Researcher: The target is a VOC family protein from Halobacteria, possibly just one domain of it: MDLELSTIDHIGAPTWDAATAATFFERLGVPIVHEETVTEFNIHAVFLDFDGVFLEFLEPTGEGPAKTFLERHGPGFQHLAYRVPDIDAAMAALGGEGVRFQTEDPVTGVGDSRVVFVEEADTAGFQTELVERTAPVGGKE

The starting nanobody, numbered sequentially along its chain, is: QVQLVESGGGLVQAEGSLRLSCLVSGDVSGYNFLGWYRQAPGKQREFVARIELLFGTDYADSVRGRFTISKDNSKKTLYLQMGSLQPEDTAVYYCRLLTKEDYWGQGTQVTVSS

Here is the predicted structure of the unmutated complex.
């Protein structure tokens, strides 16, 4: 298997108060580059740009995995996302090696991205996301 | 449009087993969770089991160890394997899919006789 490698896209971190959490990093000079409410996952996401790697604060807007995480664990780091140039090719290659995914097909994520989560049993219990982006987060080209 | 169709209910004797199925049809690309709820006569609808994205399975205490939820993504089907059934499990069982919308099936009757 030969995948075109890319980079860590973001770390997802549920919080009850994304604005307050983000303010600390703004004081350190880390810019907020994007905010979006994603009704498909019942979250409000705030993206901070750590020099090309993002911290994604996830504030729940309803029932869903971010709220469940917070109720059971409190604020913390939930998942790591790996950016891939072609999510369909990556899924096919990894699937050929026995890796399973939590959905059959990619779903729409923040910034009109395409995302899929790996079955956590295949990653020793870590929540791992693959993400394909066709545009930069925040749209500053 | 999204539809949820439950099947597999019926009459069974105590200590028996049943497997419920929920076929998810329509254009659904993801989910927050898929689950089973039930409603006994004269009672409010209650949670039974769910599969939640990024969290896995969860069960009501009353069914933990006796029921197993699972899904088959390729068949777009959610299952509930029910074992060691008791008369108290008698209810209409509903499938639920939460995405950006909250979808419910029409229900399937499970009757456990003593």
């Amino acid at each position: 298997m030969d995948l075109e490698l890319s980079t860590i896209d973001h770390i997802g971190a549920p919080t009850w108060d994304a604005a307050t959490a983000a303010t600390f990093f703004e004081r350190l000079g880390v810019p907020i580059v994007h905010e979006e409410t994603v009704t498909e996952f019942n979250i409000h996401a705030v993206f901070l740009d750590f020099d090309g790697v993002f911290l994604e604060f996830l504030e729940p807007t309803g029932e869903g995995p971010a709220k469940t995480f917070l109720e059971r664990h409190g604020p913390g780091f939930q998942h790591l996302a790996y950016r891939v140039p072609d999510i369909d090719a990556a899924m096919a290659a990894l699937g050929g090696e026995g890796v399973r995914f939590q959905t059959e097909d990619p779903v729409t994520g923040v910034g009109d991205s395409r995302v899929v989560f790996v079955e956590e049993a295949d990653t020793a219990g870590f929540q791992t996301e693959l993400v394909e982006r066709t545009a930069p987060v925040g749209g500053k080209e | 449009q999204v539809q949820l169709v439950e099947s597999g209910g019926g009459l069974v004797q105590a200590e028996g087993s049943l497997r419920l199925s929920c076929l998810v049809s329509g254009d659904v690309s993801g989910y927050n969770f898929l689950g089973w709820y039930r409603q006994a006569p004269g009672k409010q609808r209650e949670f039974v089991a769910r599969i939640e994205l990024l969290f896995g399975t969860d069960y009501a205490d009353s069914v933990r160890g006796r029921f197993t939820i699972s899904k088959d993504n390729s068949k777009k089907t959610l299952y509930l394997q029910m074992g060691s059934l008791q008369p108290e499990d008698t209810a209409v069982y509903y499938c639920r899919l939460l995405t950006k919308e909250d979808y419910w099936g029409q229900g399937t009757q499970v009757t456990v006789s003593s």

Modeller: All structures and outcomes here come from computational prediction, and none from a laboratory measurement.

Researcher: The first candidate is L54F/T99I. How does it fare?

Modeller: It ranks worse than the starting design, which remains the parent. Binder Leu54, in CDR2, lies against the target's Pro65, Phe117 and Gln127, with a backbone hydrogen bond to Gln102. Binder Thr99, in CDR3, only grazes the target. The edited nanobody cannot be placed reliably. A ring at 54 may be too bulky, but the two edits cannot be separated.

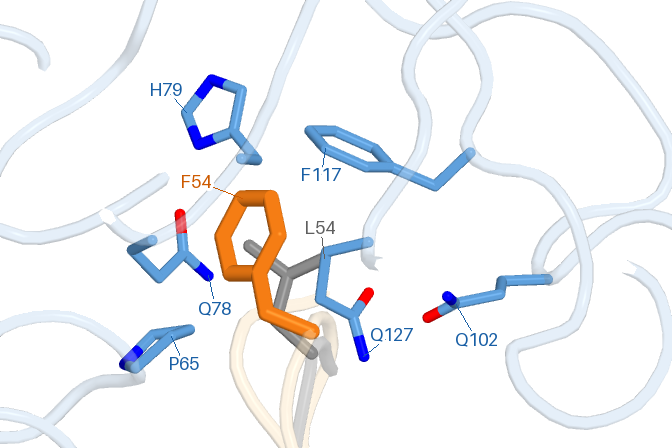
L54F near target Pro65, Phe117 and Gln127, with the old side chain gray, the new one orange and target residues blue. Each close-up shows one of several predicted models, with close polar atoms joined by dashes; the description keeps to bonds found in a majority of the models.

Researcher: What about N32Y, in CDR1?

Modeller: That is a far poorer predicted binder. The parent's Asn32 hydrogen-bonds to the backbone of target Glu40 and nestles against Phe41, Gly64 and Pro65. With tyrosine, no dependable complex emerges, so I can only infer that the ring is too large for this spot.

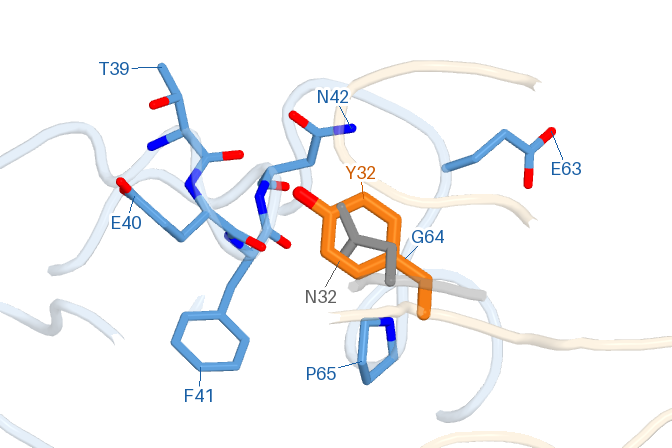
N32Y beside target Glu40, Phe41, Gly64 and Pro65.

Researcher: And L54I on its own?

Modeller: It is predicted to weaken binding. Leucine's fit against target Pro65, Phe117 and Gln127 gives way to an uncertain placement. Isoleucine is the same size but branches next to the backbone, which might disturb the hydrogen bond from that backbone to target Gln102.

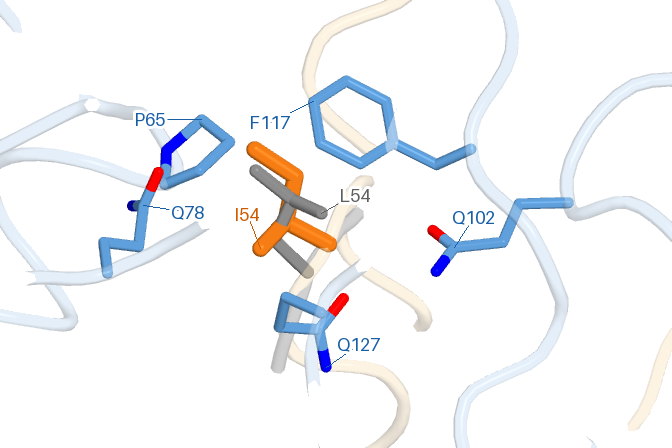
L54I among target Pro65, Gln102, Phe117 and Gln127.

Researcher: What does N32L do?

Modeller: It ranks better and becomes the parent. Binder Leu32 gives up asparagine's hydrogen bond to target Glu40 and rests against Phe41, Asn42 and Pro65. Target Pro65 also trades a contact with binder Glu52 for one with Leu53. The phenylalanine and proline rings offer a nonpolar surface, and covering it with leucine seems worth more than the lost bond.

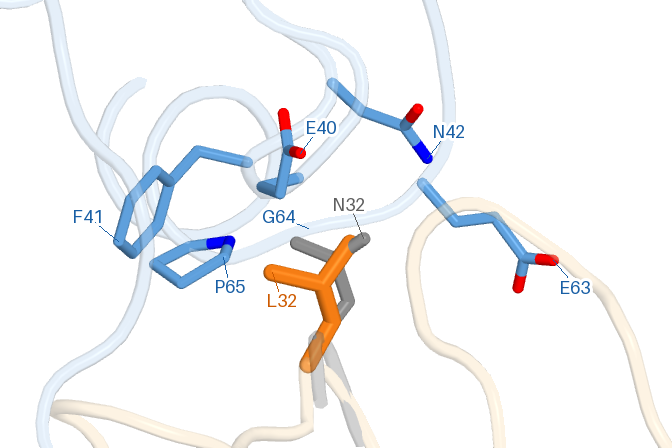
N32L next to target Phe41, Asn42 and Pro65.

Researcher: How does F55I, in CDR2, compare with that parent?

Modeller: It is predicted to strengthen binding, so it is carried forward alongside N32L. Binder Phe55 lies along a target helix, touching Pro65, Thr68, Phe69 and Arg72. Isoleucine keeps all but Arg72, while binder Leu53 shifts from target Pro65 to Phe117. A more compact hydrophobic side chain may let the loop settle more comfortably.

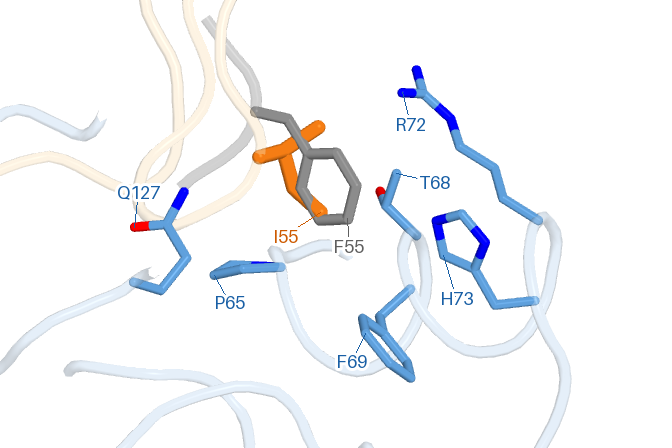
F55I against target Pro65, Thr68, Phe69 and Arg72.

Researcher: Suppose both positions become valine, L32V/I55V.

Modeller: The candidate is less likely to bind, by the model. Binder Val32 still meets target Phe41, Gly64 and Pro65 but misses Asn42, and Val55 falls short of Phe69. Binder Phe33 also leaves target Glu63. Valine is probably too short at one or both sites.

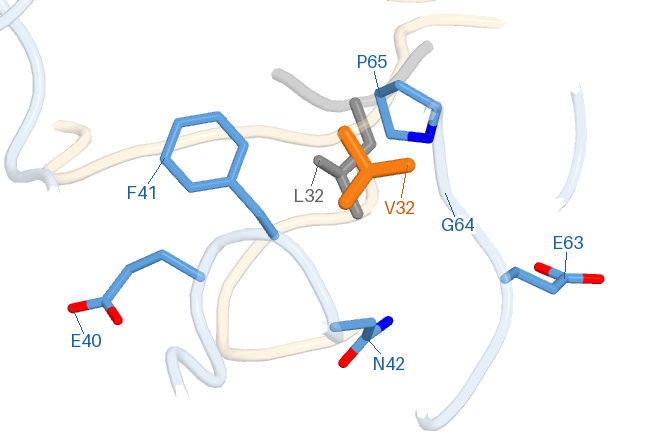
L32V near target Phe41, Asn42, Gly64 and Pro65.

Researcher: Next is G30R/L53Y, one edit in CDR1 and one in CDR2.

Modeller: This pair ranks worse. Binder Gly30 hardly reaches the target, whereas arginine touches Val107 and forms a salt bridge with Glu40. Binder Tyr53 keeps leucine's partners, target Phe41, Gln102 and Phe117. However, binder Leu32 loses target Asn42, and Leu54 loses Gln78. The added bulk may displace these neighbours, and an exposed salt bridge often pays little because water competes for both charges.

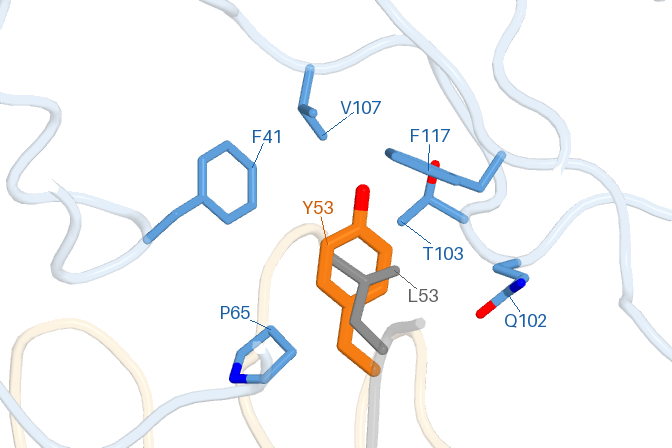
L53Y beside target Phe41, Gln102 and Phe117.

Researcher: What happens with L32Y in the current parent?

Modeller: It is predicted to weaken binding sharply. Binder Tyr32 leaves the patch around target Phe41 and Pro65, instead touching Thr103 and hydrogen-bonding to the Gln102 backbone. Target Glu63 loses both its contact with binder Phe33 and its salt bridge with Arg96. As with N32Y, the ring apparently does not fit the original site.

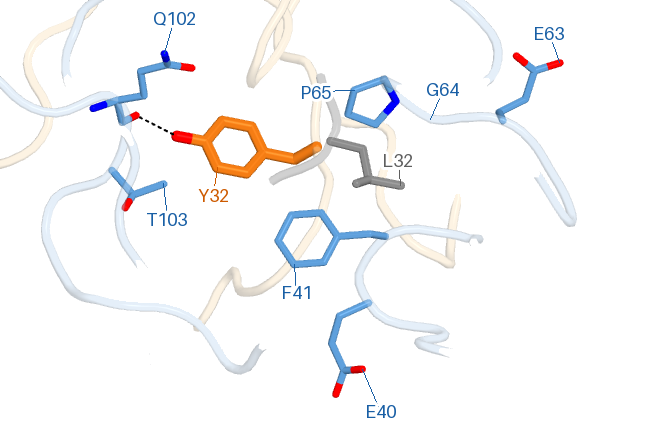
L32Y with target Phe41, Glu63, Pro65, Gln102 and Thr103.

Researcher: And L32D?

Modeller: It ranks far worse. Leucine's contacts with target Phe41, Asn42, Gly64 and Pro65 are replaced by no trustworthy arrangement at all. Aspartate would put a negative charge on a largely nonpolar patch, close to target Glu40 and Glu63, so the cost of shedding water and charge repulsion are both plausible causes.

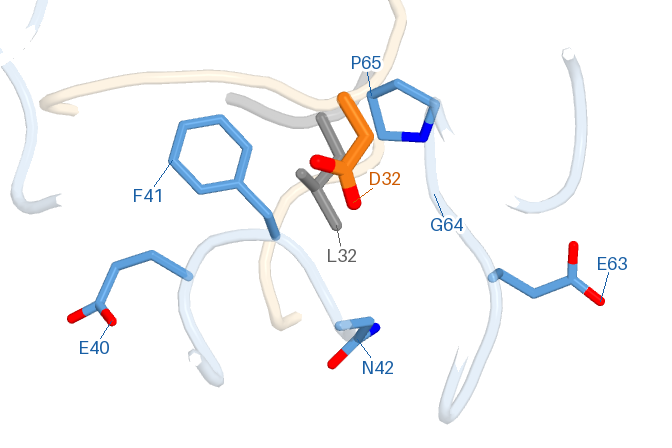
L32D near target Glu40, Phe41, Glu63 and Pro65.

Researcher: How about I55Y?

Modeller: The result is a much poorer predicted binder. Binder Tyr55 keeps target Pro65, Thr68 and Phe69 and reaches Arg72, as phenylalanine does. Elsewhere, binder Tyr31 loses its hold on target Gln102 and Thr103, and Leu53 leaves Phe117. I infer that the ring fits against the helix only by shifting the rest of the interface.

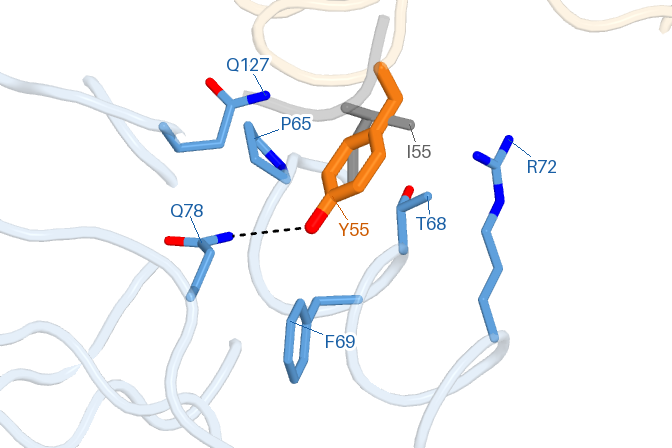
I55Y along target Pro65, Thr68, Phe69 and Arg72.

Researcher: What comes of L54D/G56A, both in CDR2?

Modeller: By the model, it is far less likely to bind. The parent's Leu54 sits among target Pro65, Gln78, Phe117 and Gln127, with backbone hydrogen bonds to Gln102 and Gln127, while its Gly56 just brushes Glu120. The candidate's placement is unresolved. Burying aspartate beside a phenylalanine could be costly, or the loop may need glycine's flexibility.

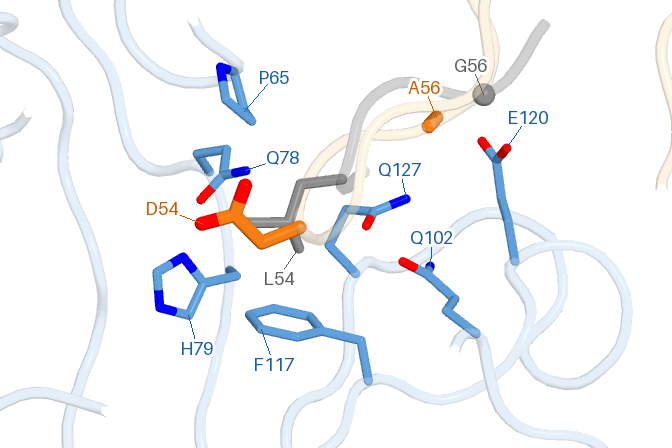
L54D/G56A near target Gln78, Phe117, Glu120 and Gln127.

Researcher: And the pair L32I/L54K?

Modeller: It ranks far below the parent. Binder Ile32 keeps target Phe41 and Pro65 but trades Asn42 and Gly64 for Glu40. Binder Lys54 keeps the backbone bond to target Gln102, picks up Phe41 and loses Gln127, while Leu53 comes off Phe117. Lysine's charge finds no salt bridge there, which is a likely penalty, although isoleucine may contribute.

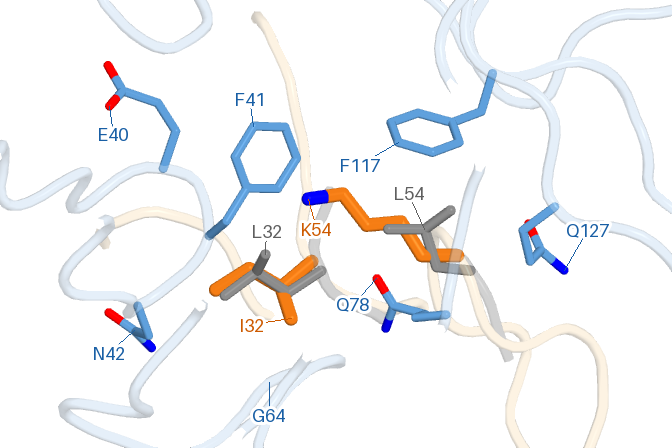
L32I/L54K among target Glu40, Phe41, Gln78, Phe117 and Gln127.

Researcher: What about L54A/K100P, spanning CDR2 and CDR3?

Modeller: This is a better predicted binder, and it becomes the parent. Binder Ala54 gives up target Pro65 and Gln127 but still touches Phe117, and its backbone hydrogen-bonds to Gln78 as well as Gln102. Binder Pro100 loses lysine's salt bridge with target Glu40 and leans on Thr39 and Glu40. An unfavorable approach between binder Asp102 and target Glu63 disappears too, though that also happens in poorer candidates. Alanine may let the backbone sit closer, and proline may stiffen CDR3, but neither edit appears alone, so the credit stays with the pair.

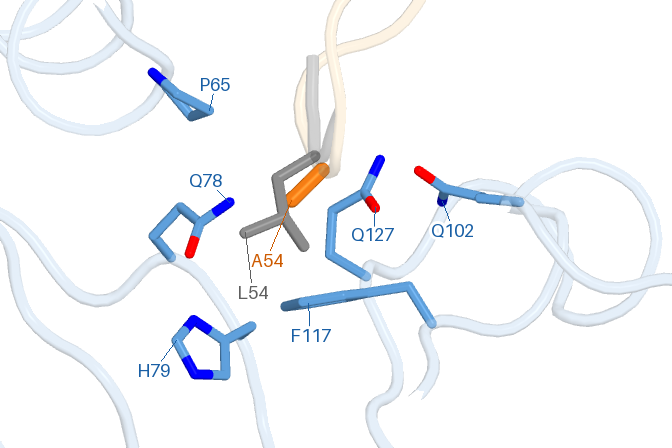
L54A beside target Gln78, Gln102 and Phe117.

Researcher: What does Y31F do, in CDR1?

Modeller: It ranks about the same, and the parent keeps its tyrosine. Binder Tyr31 touches target Gln102 and Thr103 and hydrogen-bonds to the Gln102 backbone. Phenylalanine, lacking the hydroxyl, retains only Thr103. That suggests the bond adds little overall, perhaps because water can take its place.

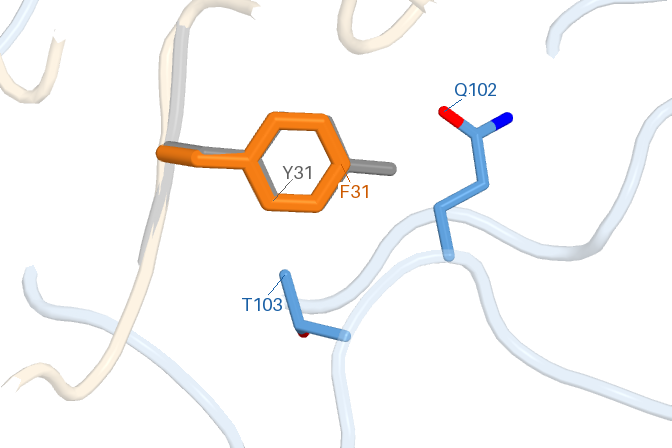
Y31F next to target Gln102 and Thr103.

Researcher: How does L32R/I55S fare?

Modeller: Binding is predicted to weaken greatly. In the parent, Leu32 covers target Phe41 and Pro65, and Ile55 covers Pro65, Thr68 and Phe69. With a long charged residue and a small polar one in their places, the model cannot settle on a complex. Losing hydrophobic cover is the likely reason, though each edit's share is unknown.

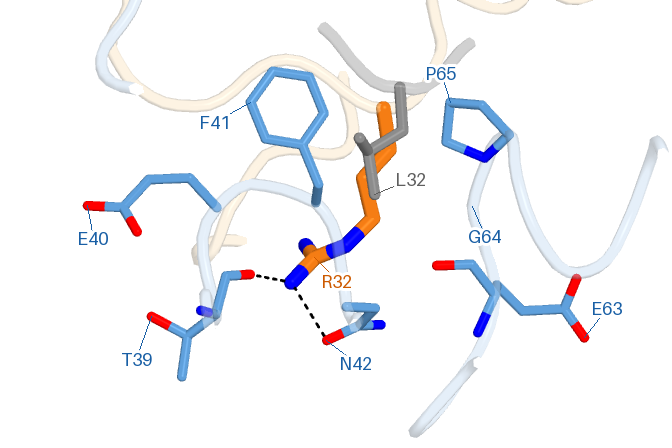
L32R near target Glu40, Phe41, Glu63 and Pro65.

Researcher: And R96G, in CDR3?

Modeller: It ranks worse. Binder Arg96 forms a salt bridge with target Glu63, whereas glycine makes no lasting contact. Binder Phe33 gains target Gly64 and Asn73 bonds to the Gln102 backbone, but Tyr31 lets go of Gln102 and Thr103. The salt bridge seems to help position the nanobody, although glycine could also loosen the loop's base.

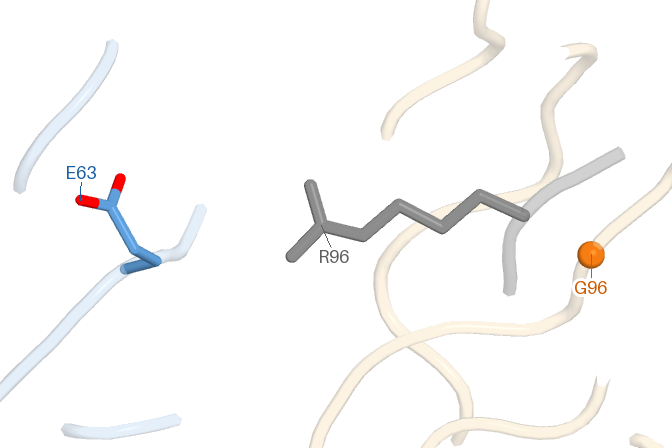
R96G beside target Glu63.

Researcher: Which design is best overall?

Modeller: The one carrying N32L/L54A/F55I/K100P. It ranks far better than the start, and its predicted interface is confident. Its sequence is: QVQLVESGGGLVQAEGSLRLSCLVSGDVSGYLFLGWYRQAPGKQREFVARIELAIGTDYADSVRGRFTISKDNSKKTLYLQMGSLQPEDTAVYYCRLLTPEDYWGQGTQVTVSS

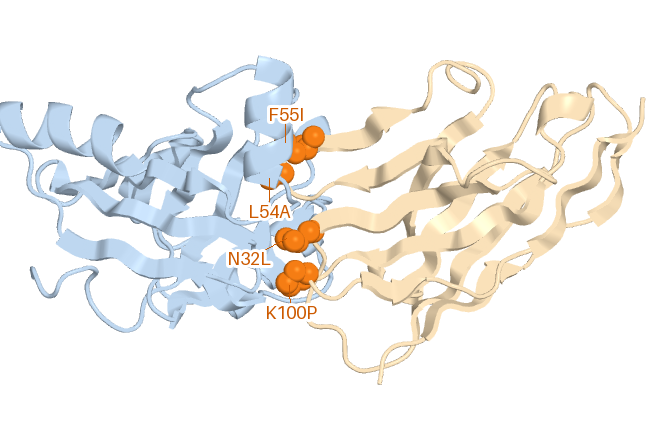
The whole final complex, with the target pale blue, the binder pale orange and side chains that differ from the start as orange spheres.

Researcher: So what does this target want from a binder?

Modeller: The predictions favor medium-sized aliphatic side chains around target Pro65: leucine at binder position 32, facing Phe41, and isoleucine at 55, facing Thr68 and Phe69. Binder Leu53 and Ala54 meet target Phe117, and the backbone at 54 bonds to Gln78 and Gln102. Alanine there is supported only together with proline at 100.

Around that core, the predictions favor keeping binder Arg96 paired with target Glu63. Binder Glu52 also bonds to target Thr68, Asp58 pairs with Arg72, and framework Lys71 and Asn73 hold the backbone of Gln102 and Phe101, though no edit probes these. Binder position 31 accepts tyrosine or phenylalanine.

They disfavor tyrosine or aspartate at binder position 32, aromatic rings at 55 and isoleucine at 54. Paired edits also argue, less directly, against a ring or a charge at 54, and against shrinking both 32 and 55 to valine. In these predictions, a new hydrogen bond or salt bridge does not make up for disturbing the hydrophobic core.